Biochemist: The target is a bacterial S23 ribosomal protein, or possibly one domain of it: MSRKYQRLNVWQDAMELAEKVYLITRNFPDEERYGLSQQMRRASVSIASNIAEGSGRGTDKDFVRFLHMARGSLQELETQLFLSSRLAFHEELEKLSQDVDHIYAMLNNLIQALKSA

The starting design is a 94-residue minibinder: STSEEEILALSEEEQIEKAKRLAARVKDLLDKIDALDSDADAEERAELTKQANEAMGELLLVLYRSGDDDEVIRQMTGITKELVRRVTEAYRNQ

Structure prediction before any mutation:
């Protein structure tokens, strides 16, 4: 039986985004291995990690707090996607921005529903 | 309201029906948004978009808080992904 947080569409989509980030950063210049590549991978993993941790905290208030942190990590990653695109490290900005916008909307919808409950 | 206590009191069949009703409401609101003709409808579009976001949030909570039944998730995953995509587009365009 899967854990409760694993059934969240937003967690599943955050995991898929992280996989895509790992794939695109594999092709960044070698000098970015411990720079932008590492930073983007960390930010992408943090999105899913905060969703999972928030689910495990036991109250809606704590869940909302962690969902806000997930949203913050998502915006950090979005900034890094724009920067890496401007540096010509990848050509995936439009496609990955759609994934970012999708997760952003799901986080906002979930946060709003939790505050209204 | 979609409290955890309320959802846990529902049978599997009732959880699926609640999720389907919420999905239908989200779809109806999105269809109304799509039917608006012009920028002259901006206030109505904003209100409908707000309602669609709220209904979408309730749907996501029902799916999250539905017991251990993978069947609720299986029936609703495709519909939910499409509705989230449409809600996202609606709020980006307001």
């Amino acid at each position: 039986m899967s854990r409760k947080y694993q059934r969240l569409n937003v967690w599943q989509d955050a995991m898929e985004l992280a996989e895509k980030v790992y794939l695109i950063t594999r092709n960044f210049p070698d000098e970015e291995r411990y720079g932008l590549s590492q930073q983007m991978r960390r930010a992408s993993v943090s999105i899913a990690s905060n969703i999972a941790e928030g689910s495990g905290r036991g109250t809606d208030k704590d869940f909302v707090r962690f969902l806000h942190m997930a949203r913050g990590s998502l915006q950090e990653l979005e900034t890094q996607l724009f920067l890496s695109s401007r540096l010509a490290f990848h050509e995936e900005l439009e496609k990955l921005s759609q994934d970012v916008d999708h997760i952003y909307a799901m986080l906002n919808n979930l946060i709003q529903a939790l505050k209204s409950a | 309201s979609t409290s955890e206590e309320e959802i846990l009191a529902l049978s599997e069949e009732e959880q699926i029906e609640k999720a389907k009703r919420l999905a239908a409401r989200v779809k109806d609101l999105l269809d109304k948004i799509d039917a608006l003709d012009s920028d002259a409808d901006a206030e109505e579009r904003a209100e409908l978009t707000k309602q669609a976001n709220e209904a979408m949030g309730e749907l996501l909570l029902v799916l999250y808080r539905s017991g251990d039944d993978d069947e609720v998730i299986r029936q609703m995953t495709g519909i939910t992904k499409e509705l989230v995509r449409r809600v996202t587009e609606a709020y980006r365009n307001q």

What is the site like?

Structural biologist: It is mostly helical. The target offers hydrophobic L8, F63, M106, L110 and L114, along with polar or charged residues such as K4, R7, D60, H102 and N109. The binder meets them mainly with helices 3 and 4. All structures and binding effects here come from computation rather than measurement.

Biochemist: Does the binder substitution Y64N undermine what the starting design does well?

Structural biologist: Yes, predicted binding weakens. Y64, on helix 3, rests against the target's K4, L8, S55 and F63 and hydrogen-bonds to S55. The asparagine variant has no reliable pose, but so small a side chain probably cannot cover that patch. The start remains our baseline.

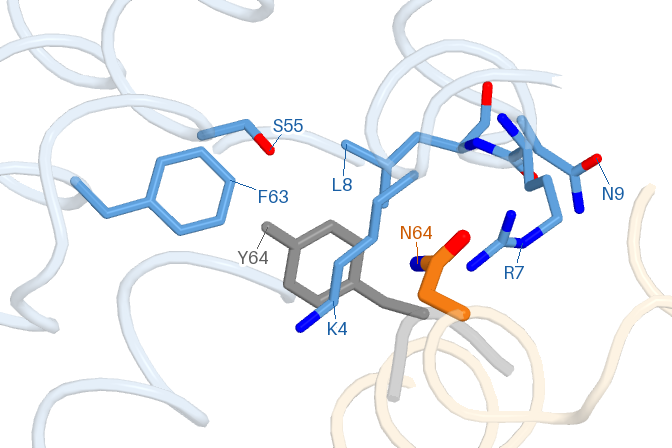
Y64N laid onto the earlier pose, with the old side chain gray, the new one orange, and target residues including K4, L8, S55 and F63 blue. The close-ups each come from a single predicted structure, whose polar contacts are dashed; only those that persist from model to model count as bonds in the text.

Biochemist: How does G67A affect the bound state?

Structural biologist: It is predicted to stabilise it, and becomes the baseline. This loop position loses its backbone hydrogen bond to the target's R7 and now only grazes it, while binder T88 gains contact with target H102. The local contacts don't explain the improvement.

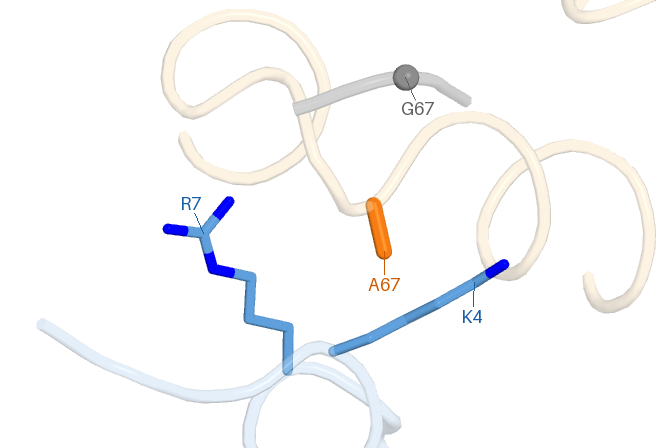
G67A near target K4 and R7, with the old binder laid onto the new pose.

Biochemist: Suppose we swap in Y64Q. Is that an upgrade?

Structural biologist: No, a large predicted downgrade, so tyrosine stays. The variant cannot be placed with confidence. Glutamine is longer than asparagine, but presumably still a poor replacement for a flat ring against the target's L8 and F63.

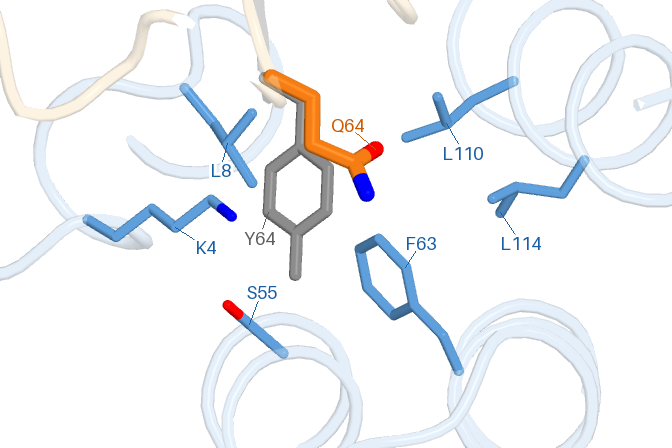
Y64Q laid onto the earlier pose, beside target K4, L8, S55 and F63.

Biochemist: Does T88I undermine the baseline?

Structural biologist: Yes, severely in the prediction, and it is dropped. T88, on helix 4, lies against the target's H102. Isoleucine may be too bulky there, though without a dependable pose that is only an inference.

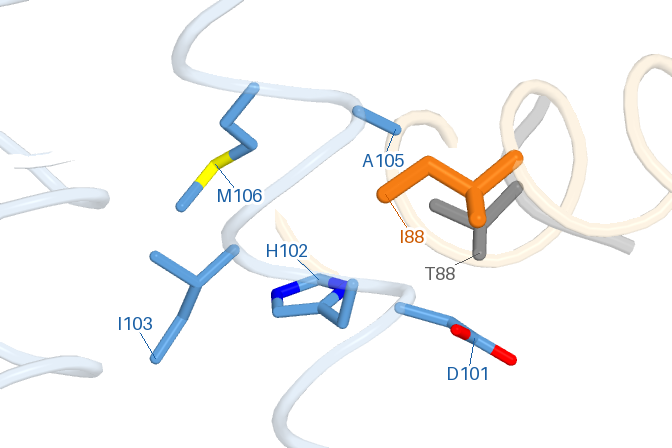
T88I laid onto the earlier pose, near target D101, H102, A105 and M106.

Biochemist: What does V84G do to the bound state?

Structural biologist: The modelled complex is greatly stabilised, and V84G carries forward. Valine on helix 4 presses on the target's H102 and M106, whereas glycine hardly reaches them. However, binder M56 and L60 pick up packing on M106, and binder N53 gains a hydrogen bond to target N109. Glycine usually costs helix stability, but removing this side chain may let the neighbouring helix settle closer to the target.

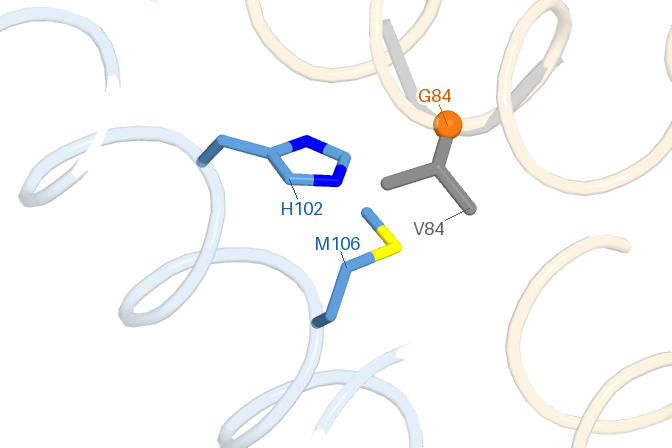
V84G beside target H102 and M106.

Biochemist: Would N53H be an upgrade?

Structural biologist: No, computed binding is far worse, so asparagine stays. On helix 3, histidine keeps the packing and hydrogen bond with the target's N109 and also touches its N108. Those contacts don't account for the loss; perhaps the larger side chain fits awkwardly.

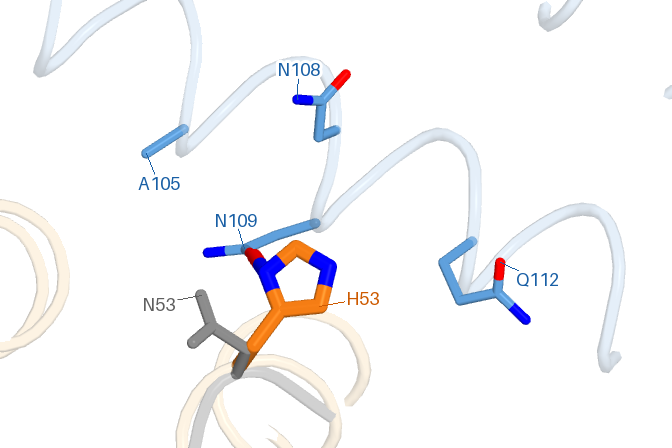
N53H with target A105, N108, N109 and Q12's counterpart in that stretch, Q112.

Biochemist: Does L61W+D68E+K81T undermine what the baseline does well?

Structural biologist: Yes, predicted binding falls sharply, and none is kept. In the baseline, L61 on helix 3 nestles against target L110, A113 and L114, and loop residue D68 skims target R7. K81 on helix 4 touches target N9 and forms a salt bridge with target E16. The variant has no trustworthy pose. Crowding by tryptophan or loss of the lysine's charge could matter, but this step cannot separate the substitutions.

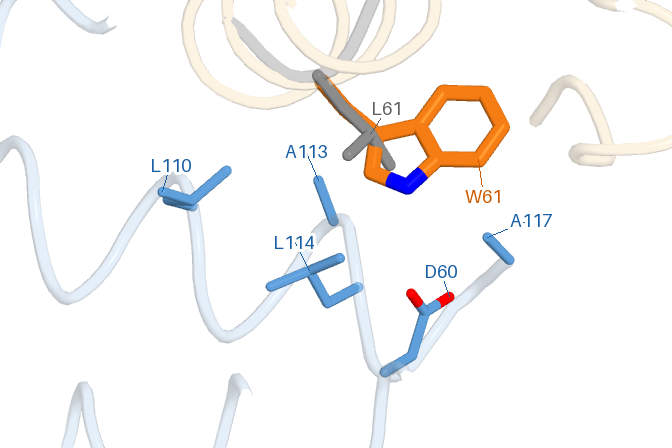
L61W with target D60, L110, A113, L114 and A117.

Biochemist: How would you characterise the impact of Y64N on the present baseline?

Structural biologist: The modelled bound state is strongly destabilised, so it is set aside. Asparagine retains only the target's L8, giving up K4, F63 and S55, hydrogen bond included. That supports the idea that this patch needs a broad side chain.

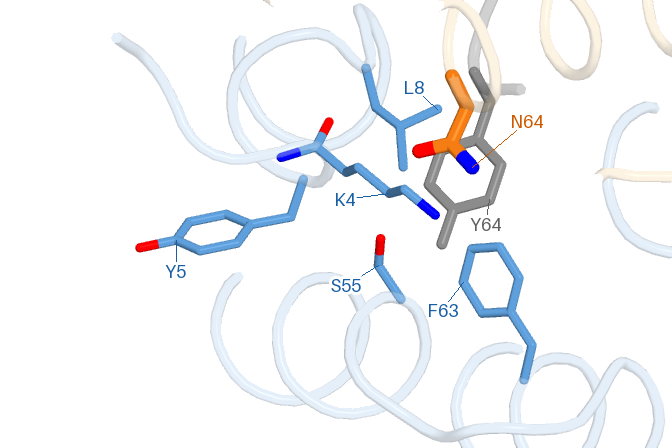
Y64N among target K4, Y5, L8, S55 and F63.

Biochemist: Suppose it is Y64H instead. An upgrade?

Structural biologist: No, a large predicted downgrade, and tyrosine stays. Histidine still touches the target's K4, L8, S55 and F63, and binder R92 gains contact with target Q98, but the S55 hydrogen bond goes. Either that loss or the smaller, more polar ring could be responsible.

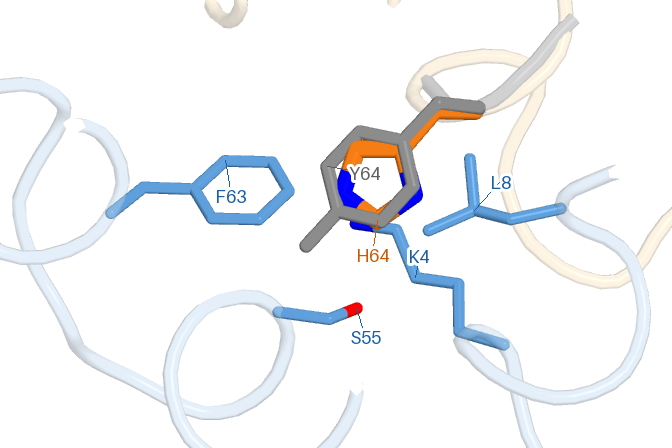
Y64H with target K4, L8, S55 and F63.

Biochemist: Does T88A undermine the baseline?

Structural biologist: No, it keeps pace in the prediction, though it isn't adopted. Threonine here contacts the target's D101, H102 and A105 and hydrogen-bonds to H102; alanine keeps just the H102 packing. Possibly in compensation, the backbone of binder G84 bonds to H102, and binder V87 meets target M106. Position 88 seems to tolerate shrinking better than growing.

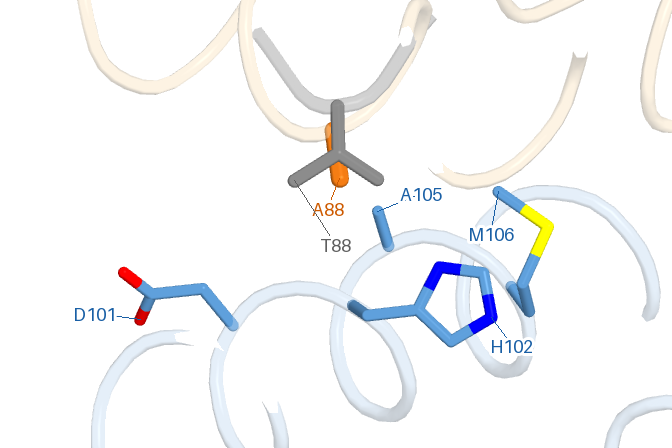
T88A beside target D101, H102, A105 and M106.

Biochemist: What is the impact of Y91N on the bound state?

Structural biologist: It is computed to be stabilising, and joins the baseline. Tyrosine on helix 4 has no consistent contact with the target, and asparagine merely brushes target A105, so the contacts leave this gain unexplained.

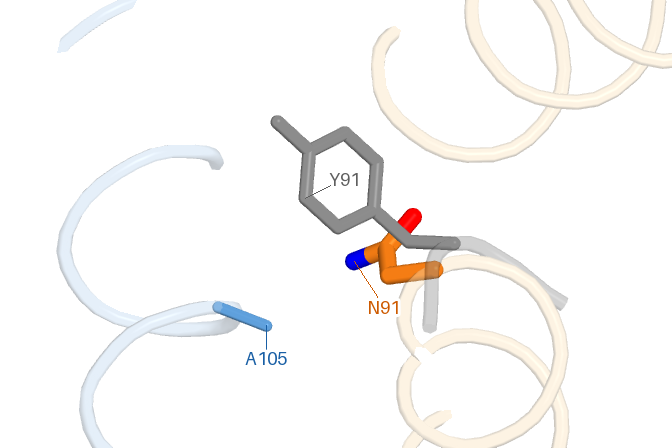
Y91N near target A105.

Biochemist: Would swapping in G57Y improve binding?

Structural biologist: No, it is a steep predicted downgrade, so glycine stays. G57 on helix 3 lightly touches the target's N109, L110 and A113. Tyrosine lies against target N109, Q112 and A113, and new contacts appear elsewhere, including a salt bridge from binder K81 to target E16. But binder N53 loses its hold on target N109, and binder L61 loses target L110. The ring probably acts as a wedge where the helix needs to sit close.

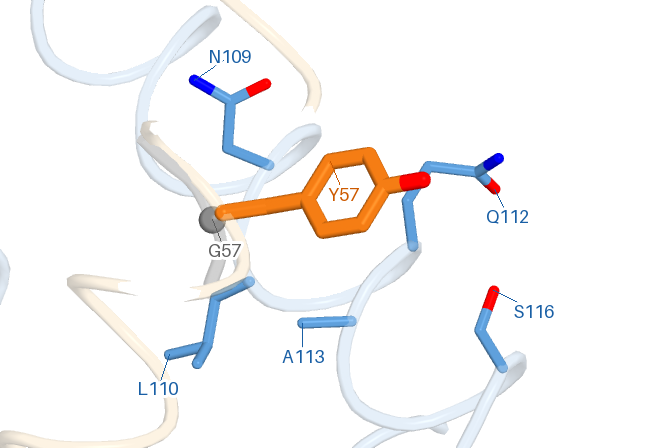
G57Y with target N109, L110, Q112 and A113.

Biochemist: Does N53Q undermine the baseline?

Structural biologist: Yes, expected binding is weaker, and it is not kept. Glutamine loses asparagine's hydrogen bond to the target's N109 and scarcely touches it. Elsewhere, binder E4 gains a salt bridge to target K4, while binder D70 loses one to target R7. As with histidine, a side chain larger than asparagine seems to fit less well.

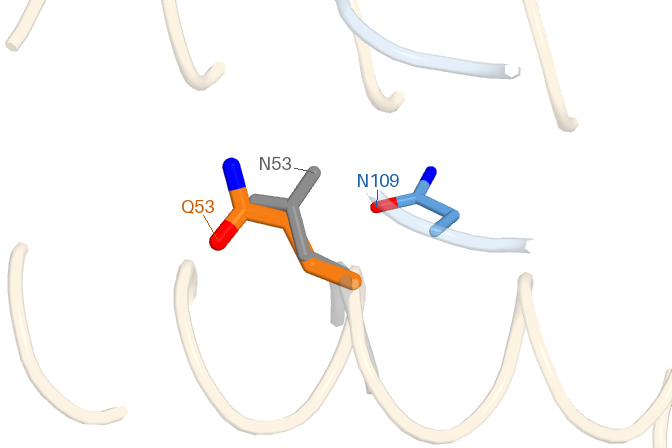
N53Q beside target N109.

Biochemist: How does the bound state respond to L60M+Y64F+R65A?

Structural biologist: It is stabilised in the prediction, and all three helix 3 substitutions carry forward. Flexible methionine keeps leucine's contact with target M106 and also reaches L110. Phenylalanine covers the target's K4, L8, S55 and F63 without tyrosine's hydrogen bond. Alanine gives up arginine's salt bridge to target D60 and only grazes target K4. Meanwhile, on helix 1, binder S3 hydrogen-bonds to that D60, and binder E4 pairs with K4.

No single substitution can take the credit. Still, the hydroxyl at binder position 64 looks dispensable in this setting, which suggests that histidine's trouble is its size or polarity.

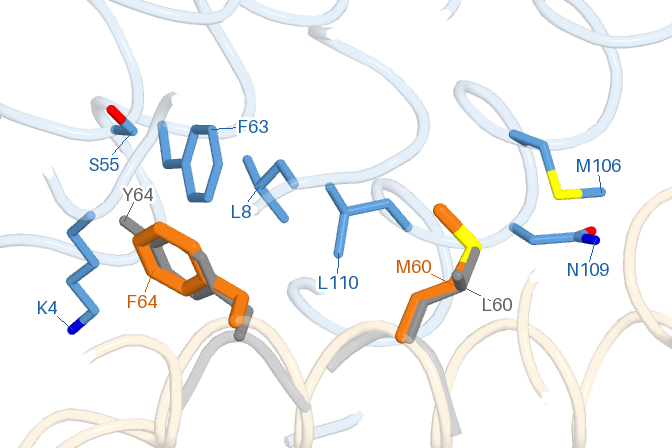
L60M+Y64F with target K4, L8, S55, F63, M106 and L110.

Biochemist: Is M56L an upgrade?

Structural biologist: No, more of a wash for predicted binding, so methionine stays. Both side chains lean from helix 3 onto the target's M106, and either hydrophobic shape appears to serve.

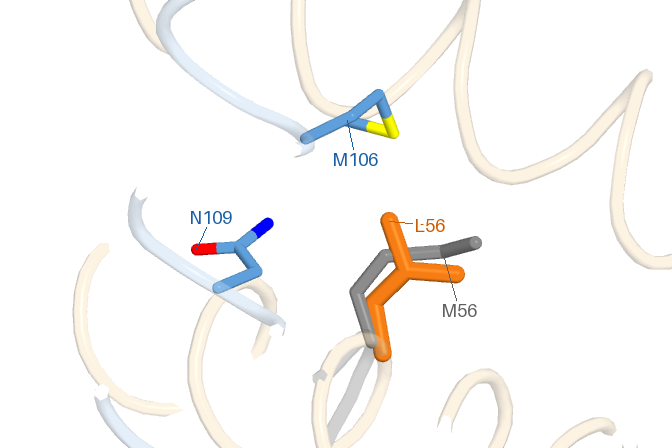
M56L near target M106 and N109.

Biochemist: Does R85L undermine what the baseline does well?

Structural biologist: Yes, modelled binding weakens, and arginine stays. Leucine on helix 4 preserves the packing against target H102 but cannot make the salt bridge to target D13, although binder K81 takes that up. Binder S3 also loses its hydrogen bonds to target D60, and binder E4 comes close to that like charge. The cost plausibly lies in these polar changes.

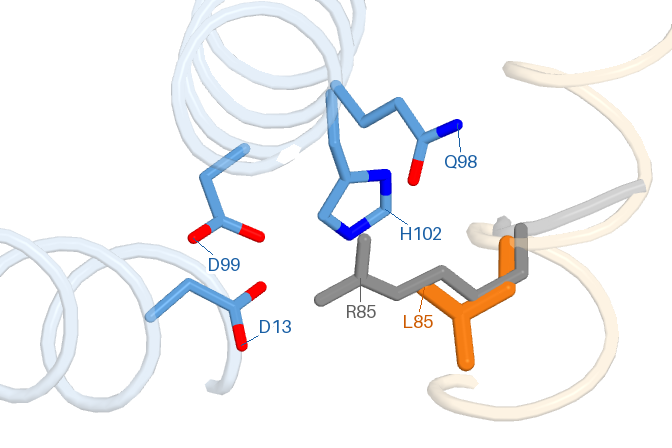
R85L with target D13, Q98, D99 and H102.

Biochemist: Which design ranks best overall?

Structural biologist: The one carrying L60M+Y64F+R65A+G67A+V84G+Y91N, which has a confidently modelled interface and is predicted to bind far better than the start: STSEEEILALSEEEQIEKAKRLAARVKDLLDKIDALDSDADAEERAELTKQANEAMGELMLVLFASADDDEVIRQMTGITKELGRRVTEANRNQ

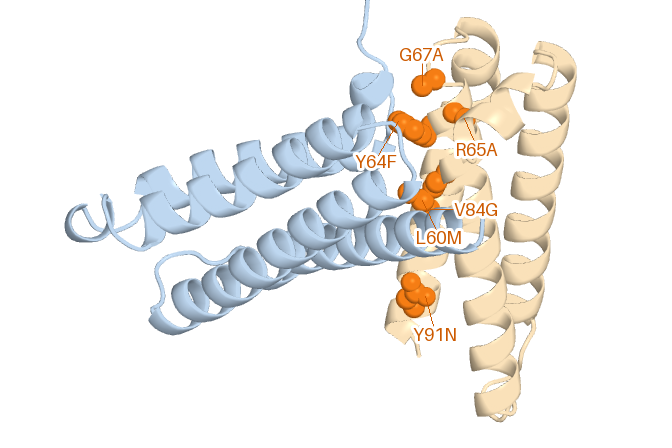
The final complex, with the target pale blue, the binder pale orange, and side chains that differ from the start as orange spheres.

Biochemist: So what does this target want from a binder?

Structural biologist: The predictions favour a hydrophobic face on helix 3. That means phenylalanine or tyrosine at 64 against target L8 and F63, L61 against target L110, A113 and L114, and methionine or leucine at 56 and 60 against target M106. They also favour room for close approach, with glycine at binder positions 57 and 84 and threonine or alanine at 88. Binder A67 and N91 are preferred too, for less evident reasons.

Around that core they favour matched polar partners: binder N53 with target N109, and binder R85 with target D13. The best design also pairs its S3, E4, D70 and R92 with the target's D60, K4, R7 and D101 respectively, though no step tests those directly. The predictions argue against smaller polar residues at 64, extra bulk at 53, 57, 84 or 88, and trading the charge at 85 for leucine.